# Shaping a nanobody against a DUF1659 protein

The surface this nanobody covers is a largely hydrophobic patch where a helix lies beside beta strands, with lysines at its rim. It belongs to a DUF1659 domain-containing protein from Clostridia, and the sequence used may be just one domain of that protein. Every structure and binding outcome here comes from prediction, and none from measurement.

Target: MAVTKSIQTTSLSIEVQKSVDKSGDPIYAKKTFSNVKTDAAPENIYDVAEAIKGVLDSKTRDCFINESSSLVTA

Starting nanobody: QVQLQESGGGLVQAGGSLRLSCAASGTSDDFVLMGWYRQAPGKERELVAGILDDGDTNYADSVKSRFTISRDNAKNTVYLQMNSLKPEDTAVYYCAAYSFGYAKLKYWGQGTQVTVSS

Backbone model:
Amino acid sequence: MAVTKSIQTTSLSIEVQKSVDKSGDPIYAKKTFSNVKTDAAPENIYDVAEAIKGVLDSKTRDCFINESSSLVTA
Amino acid sequence: QVQLQESGGGLVQAGGSLRLSCAASGTSDDFVLMGWYRQAPGKERELVAGILDDGDTNYADSVKSRFTISRDNAKNTVYLQMNSLKPEDTAVYYCAAYSFGYAKLKYWGQGTQVTVSS
Repeated sequence: MAVTKSIQTTSLSIEVQKSVDKSGDPIYAKKTFSNVKTDAAPENIYDVAEAIKGVLDSKTRDCFINESSSLVTA
Repeated sequence: QVQLQESGGGLVQAGGSLRLSCAASGTSDDFVLMGWYRQAPGKERELVAGILDDGDTNYADSVKSRFTISRDNAKNTVYLQMNSLKPEDTAVYYCAAYSFGYAKLKYWGQGTQVTVSS
């Protein structure tokens, strides 16, 4: 019996600089955008993420797709 | 079908004000980002102002303190209040909206002309 995963939710997180530590190194926090459609193409998600970075006033680092999946049997 | 409809453009004297509106129709989905871009003849389209669904905003340096972006989430409408207009603000202004949809990631209005005379 095969077990597969089925994506239930998708969100986008962008690391945004919120402060610096006492050594002057940047501290990042994730800014998360929910309601990403589970069938959204990664290329489209990336393009929207780049547009969002252009609006953010702080420096950004990495971005992430977050997926939550159910386990189902075939 | 998602459609963006701009309004509020026109001819204005330098130092004057205009308020642009852009209403989105044809979807129940929220936009993560709405904004205004402009393109003057012979120039590249540039971001004027953007606003996220949480209210965070950013502005081009050339319009800071003079322009204010806002949105009405209940109406899926974004506004651009343009004060202290200068001739260099003359351009076609485009509304843009971005969502995390499958078929189309961003939507553009047809543009509205803003002309600032000296």

Numbering runs sequentially along each chain and follows no antibody scheme. All substitutions are in the binder, and each mutant is built on, and compared with, the best design so far.

## 1. F100L/G101S

In the binder's CDR3, Phe100 rests against target Leu12, Phe33, Val36, Ile45 and Val48, while Gly101 skims target Lys37, Ala40 and Asn44. Does predicted binding drop with F100L/G101S?

Result: No, it climbs, and both substitutions carry forward.

Leu100 keeps those hydrophobic partners except Ile45 and gains a backbone-to-backbone hydrogen bond with target Lys37. Ser101 grazes target Asn35 and Lys37, and binder Tyr98 now reaches target Val48. The loop may sit better, though neither substitution can take sole credit.

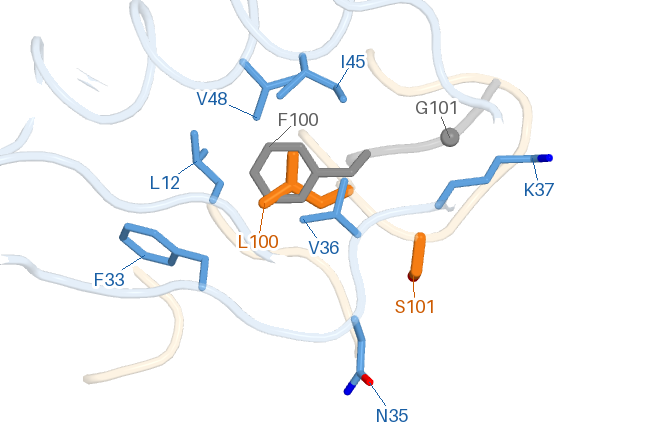
F100L/G101S, with old side chains in gray, new ones in orange and target residues, including Leu12, Phe33, Lys37 and Val48, in blue. Each close-up shows one of several predicted models, with close polar atoms joined by dashes; the discussion ignores those that don't recur across predictions.

## 2. N58G/Y102L

Binder Asn58, in CDR2, lies against target Val55, and CDR3's Tyr102 now only brushes target Lys37. Does N58G/Y102L strengthen the predicted hold?

Result: Yes, it does, and this becomes the best design so far.

Gly58 lightly touches target Val55 and Asp57, and Leu102 still brushes Lys37. No substantial new contact explains the gain, though a smaller residue at 58 might let CDR2 settle more comfortably.

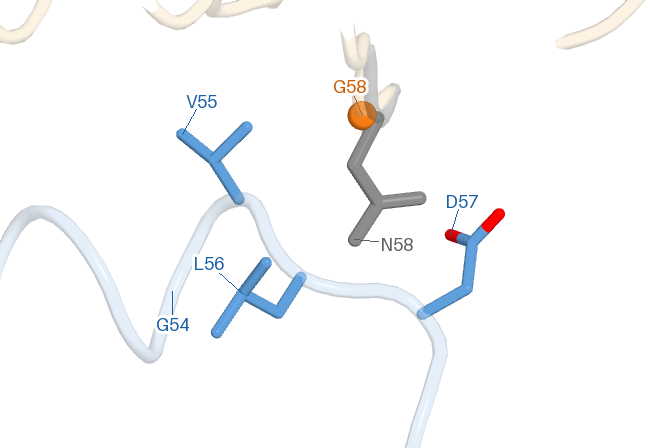
N58G beside target Gly54, Val55, Leu56 and Asp57.

## 3. L52I/G58I

In CDR2, Leu52 nestles against target Ile52 and Val55, while Gly58 skims target Val55 and Asp57. Is the binder with L52I/G58I predicted to be weaker or stronger?

Result: Much weaker.

Binder Ile52 meets target Val55 and Leu56, and binder Ile58 presses on Val55. More hydrophobic contact is evidently not enough: a branched side chain may crowd the spot that glycine left open.

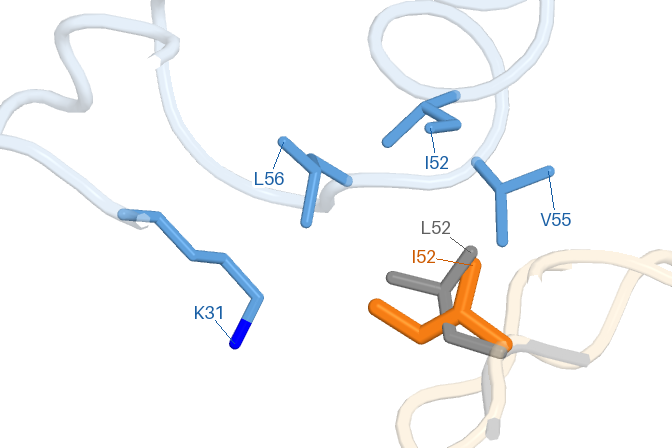
L52I with target Lys31, Ile52, Val55 and Leu56.

## 4. L52I/Y98D

Binder Leu52 again starts against target Ile52 and Val55, and CDR3's Tyr98 covers Val48 and Ala51 on the target helix. The L52I/Y98D mutant is predicted to bind about as well as the best design so far: true or false?

Result: True, and neither substitution is kept.

Binder Ile52 contacts target Phe33, Val55 and Leu56, while Asp98 retains only Val48. The aromatic ring at 98 seems dispensable here. Since L52I is tolerated in this pairing, G58I is the likelier cause of the previous loss.

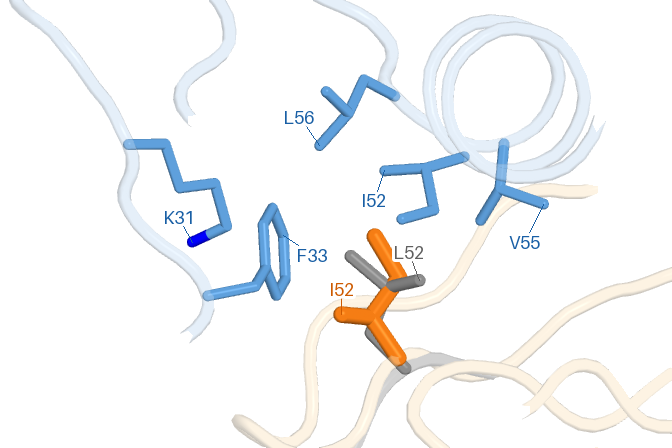
L52I among target Lys31, Phe33, Ile52, Val55 and Leu56.

## 5. Y98M/L102D

Binder Tyr98 lies over target Val48 and Ala51, and binder Leu102 grazes target Lys37. Does modelled binding drop with Y98M/L102D?

Result: Yes, it drops.

Met98 keeps only Ala51, and Asp102 forms no salt bridge with Lys37. Position 98 has already tolerated a more drastic change, so suspicion leans toward the unpaired charge at 102.

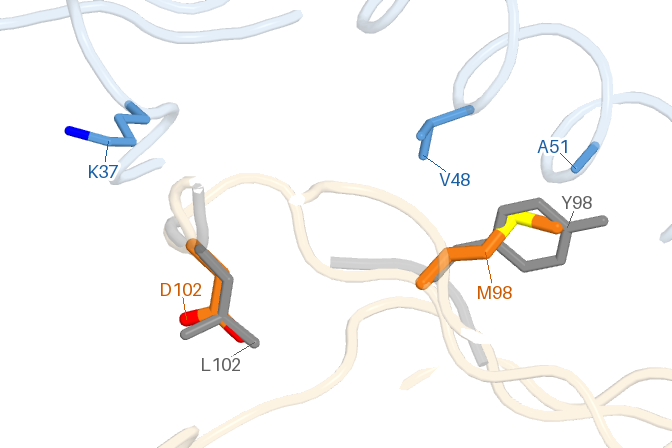
Y98M/L102D near target Lys37, Val48 and Ala51.

## 6. G50Y/S99R

Two small binder residues sit at the interface: Gly50 in CDR2 just reaches target Val55, and Ser99 in CDR3 just reaches target Val48. Does G50Y/S99R strengthen the predicted grip?

Result: No, it gets far weaker.

The mutant cannot be placed on the target with confidence, so there are no reliable contacts to read. Either large side chain could plausibly obstruct a close fit against the helix.

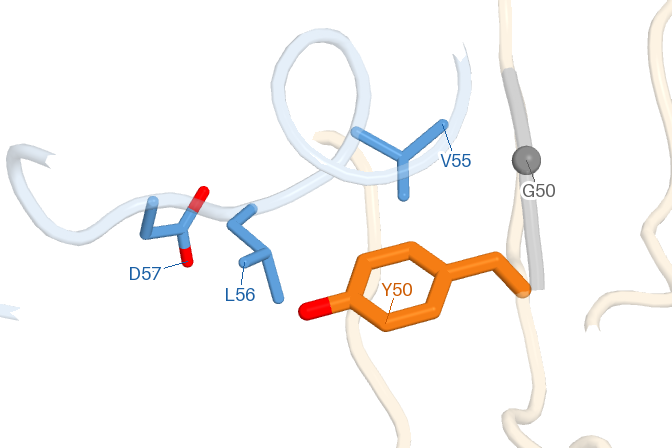
G50Y by target Val55, Leu56 and Asp57.

## 7. S28D/T57P

Binder Ser28, in CDR1, has no consistent contact with the target, and CDR2's Thr57 skims target Val55 and Asp57. Weaker or stronger: what is the prediction for S28D/T57P?

Result: Neither, so the best design so far stands.

Asp28 finds no lasting partner, and Pro57 still brushes Val55. Both positions seem peripheral enough to accept quite different chemistry.

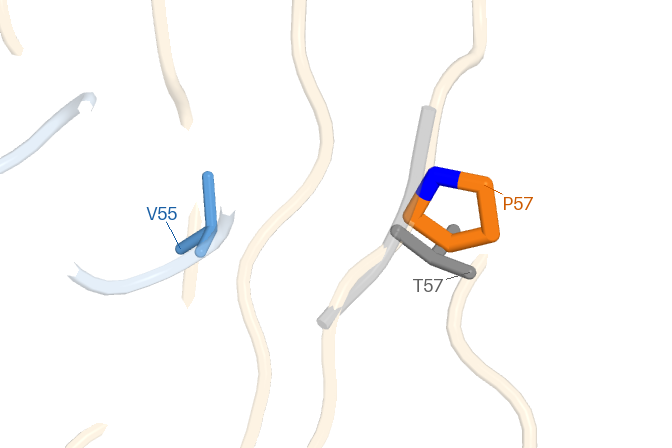
T57P next to target Val55.

## 8. D56E/K106T

Binder Asp56, in CDR2, forms a salt bridge with Lys31 on a target strand, while CDR3's Lys106 makes no stable contact. D56E/K106T leaves predicted binding about the same: true or false?

Result: False. The mutant is predicted to bind better, and both substitutions carry forward.

Glu56 preserves the salt bridge, Thr106 lightly touches target Val48, and binder Leu52 loses its contact with target Val55. Glutamate's longer reach might help, as might shedding a positive charge against a lysine-edged surface, but the contacts do not settle it.

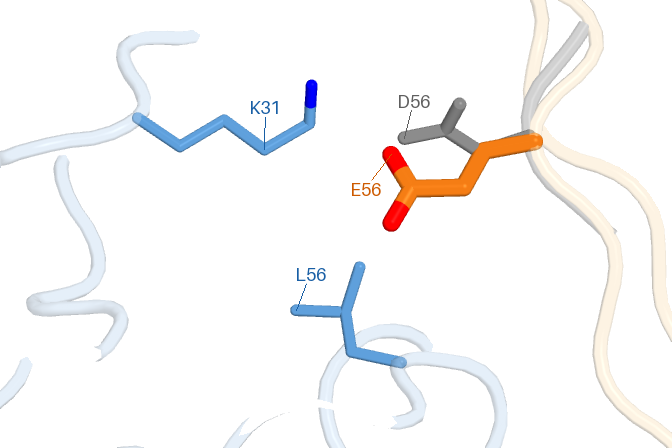
D56E with target Lys31 and Leu56.

## 9. D54E/T57P

Binder Asp54, in CDR2, also pairs with target Lys31, and binder Thr57 grazes target Val55 and Asp57. Does predicted binding drop with D54E/T57P?

Result: No, it holds steady, and the mutant is set aside.

Glu54 keeps its salt bridge, but binder Glu56 loses its own. Pro57 brushes target Val55, which gains contacts from binder Leu47 and Leu52. These gains and losses may cancel.

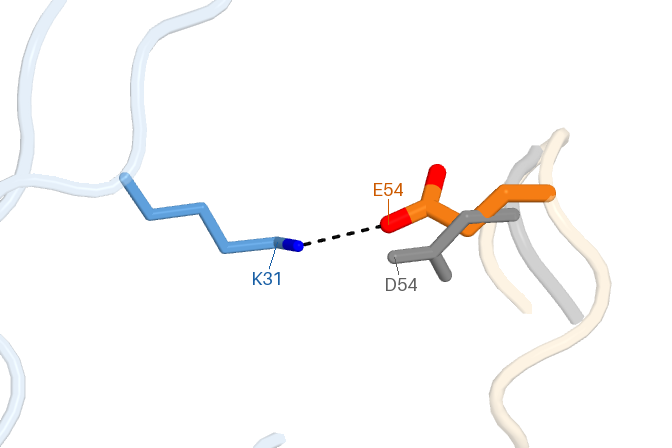
D54E beside target Lys31.

## 10. E56M/L105V

Binder Glu56 pairs with target Lys31, and CDR3's Leu105 leans on Asn44, Ile45 and Val48 of the target helix. Does E56M/L105V strengthen the modelled hold?

Result: No, it stays roughly where it was, and nothing is kept.

Met56 only skims target Lys31, Val55 and Leu56, while Val105 retains Asn44 and Val48. A smaller aliphatic residue seems adequate at 105, and the salt bridge from 56 looks optional, perhaps because binder Asp54 remains.

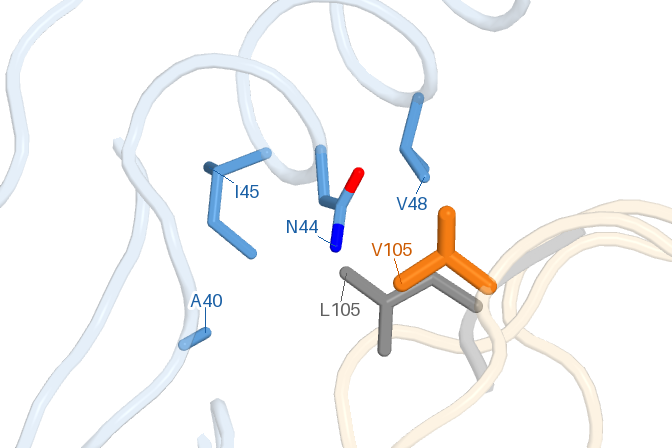
L105V against target Ala40, Asn44, Ile45 and Val48.

## 11. E56I/L100W

Binder Glu56 bridges to target Lys31. Binder Leu100 sits among target Leu12, Phe33, Val36 and Val48, its backbone bonded to Lys37. Is E56I/L100W predicted to be weaker or stronger?

Result: Neither, so the best design so far is unchanged.

Ile56 trades the salt bridge for contact with target Leu56. Trp100 keeps all of leucine's interactions and adds target Ile45 and Ile52. The pocket appears roomy enough for a large ring, though filling it brings no net gain in this pairing.

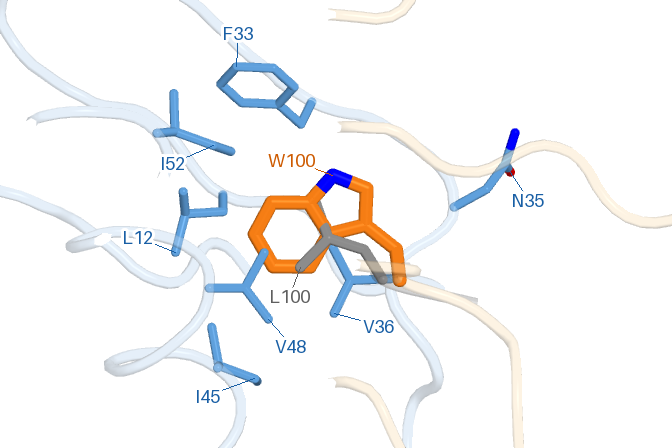
L100W among target Leu12, Phe33, Val36, Ile45, Val48 and Ile52.

## 12. G50F/E56D

Binder Gly50 lies just within reach of target Val55, and binder Glu56 pairs with target Lys31. G50F/E56D is predicted to bind about as well as the best design so far: true or false?

Result: False. Its predicted binding is far worse.

Phe50 pushes against Val55, and Asp56 only grazes Lys31. Aspartate served at 56 earlier, and losing that bridge has been tolerated, so the likelier problem is an aromatic ring crowding position 50.

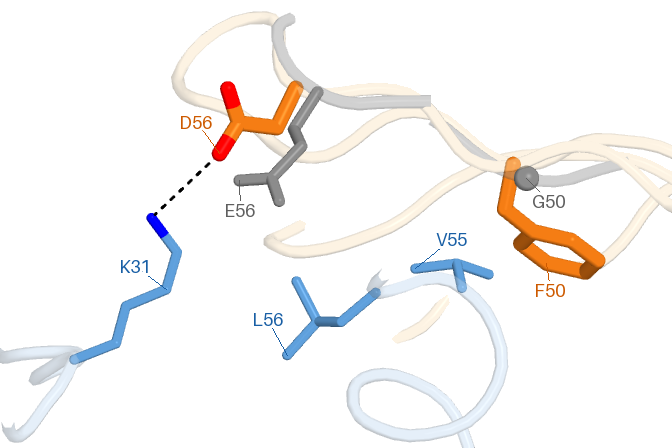
G50F/E56D with target Lys31, Val55 and Leu56.

## 13. S99P/L105F

In CDR3, Ser99 brushes target Val48, and Leu105 rests on target Asn44, Ile45 and Val48. Does predicted binding drop with S99P/L105F?

Result: Yes, sharply.

Neither new residue keeps a consistent contact. Binder Leu100 also loses target Leu12, Val48 and its backbone bond to Lys37. Proline's rigid backbone or phenylalanine's bulk may dislodge the loop, spreading the damage beyond the substituted positions.

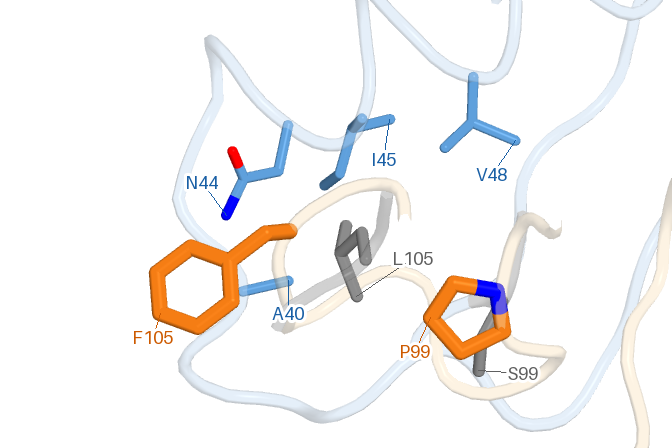
S99P/L105F near target Ala40, Asn44, Ile45 and Val48.

## 14. D54Q/L102E

Binder Asp54 forms a salt bridge with target Lys31, and binder Leu102 skims target Lys37. Does D54Q/L102E strengthen the predicted hold?

Result: No, it gets weaker.

Gln54 replaces the charge pair with a hydrogen bond, and Glu102 merely brushes Lys37. Either could be costly. Both acids tried at 102 fail to pair with that lysine, a reminder that nearby opposite charges need not form a bridge.

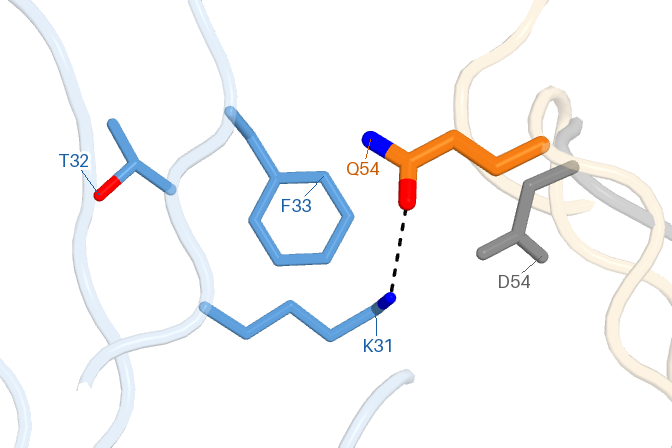
D54Q by target Lys31, Thr32 and Phe33.

## 15. L52N/S101R

Binder Leu52 sits against target Ile52, and binder Ser101 grazes Asn35 and Lys37 in a target loop. Weaker or stronger: how is L52N/S101R expected to bind?

Result: Far weaker.

Asn52 only skims target Ile52, Val55 and Leu56. Arg101 contacts target Asn35 and hydrogen-bonds to the backbone of target Ser34. That bond probably cannot offset a polar amide on a greasy surface, or a new positive charge near Lys37.

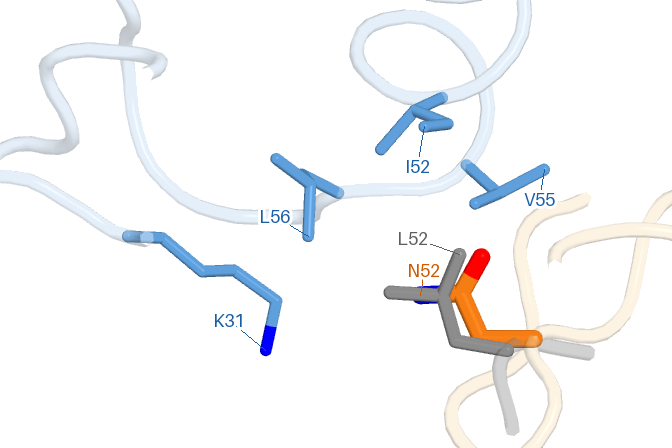
L52N with target Lys31, Ile52, Val55 and Leu56.

## 16. G58S/Y98K

Binder Gly58 lightly touches target Val55, and binder Tyr98 covers target Val48 and Ala51. G58S/Y98K leaves predicted binding about the same: true or false?

Result: False. The mutant is predicted to bind worse.

Ser58 presses on Val55, and Lys98 keeps both of tyrosine's partners. Binder Leu52 gains target Val55 and Leu56, while binder Leu33 loses target Ile52. Even a small side chain at 58 may shift the fit, though lysine's charge could also contribute.

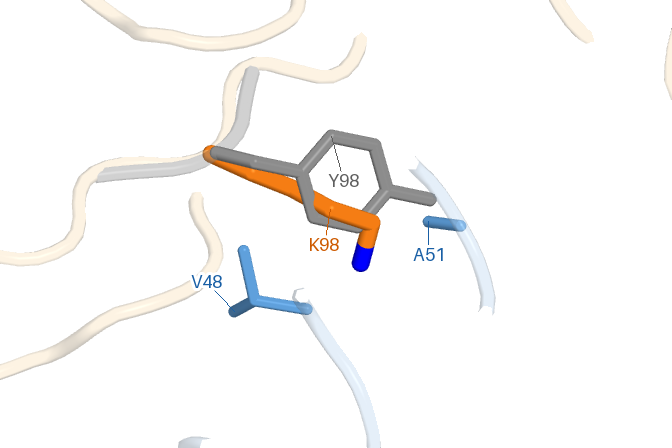
Y98K over target Val48 and Ala51.

## The best design

Mutant 8 is the best overall, carrying D56E/N58G/F100L/G101S/Y102L/K106T relative to the start. It is predicted to bind far better than the starting nanobody, with a confidently modelled interface.

Final nanobody: QVQLQESGGGLVQAGGSLRLSCAASGTSDDFVLMGWYRQAPGKERELVAGILDDGETGYADSVKSRFTISRDNAKNTVYLQMNSLKPEDTAVYYCAAYSLSLAKLTYWGQGTQVTVSS

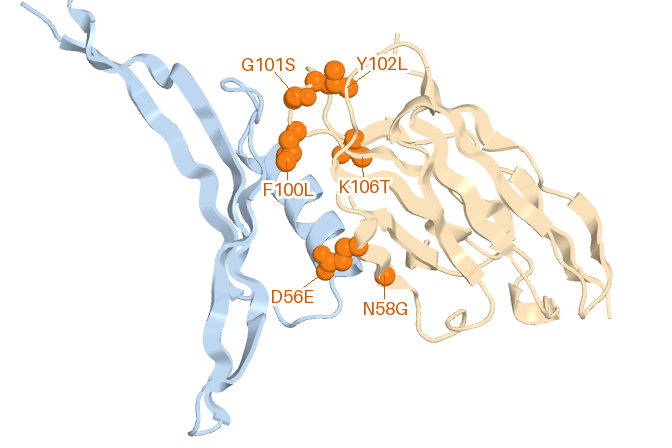
The final complex, with the target in pale blue, the binder in pale orange and side chains that differ from the start as orange spheres.

## What this target wants

The predictions favor a hydrophobic core. Binder position 100 fills the pocket of target Leu12, Phe33, Val36 and Val48, with leucine or tryptophan, and bonds to the backbone of target Lys37. Binder Val32 and Leu33, never varied, cover target Phe33, Ala51, Ile52 and Val55. Aliphatic residues suit binder positions 52 and 105 along the helix, and Tyr98 adds contact but appears replaceable.

At the rim, the predictions favor an acid at binder position 54 facing target Lys31. The best design has a second at 56, although hydrophobic residues are tolerated there.

They also favor leaving room, with glycine at binder positions 50 and 58 and serine at 99 and 101. The changes to avoid are aromatics at 50, added bulk at 58, arginine or proline at 99, asparagine at 52, lysine at 98, arginine at 101, acids at 102 and phenylalanine at 105. Every substitution was tested alongside another, so these warnings remain inferences, best supported where the pattern repeats.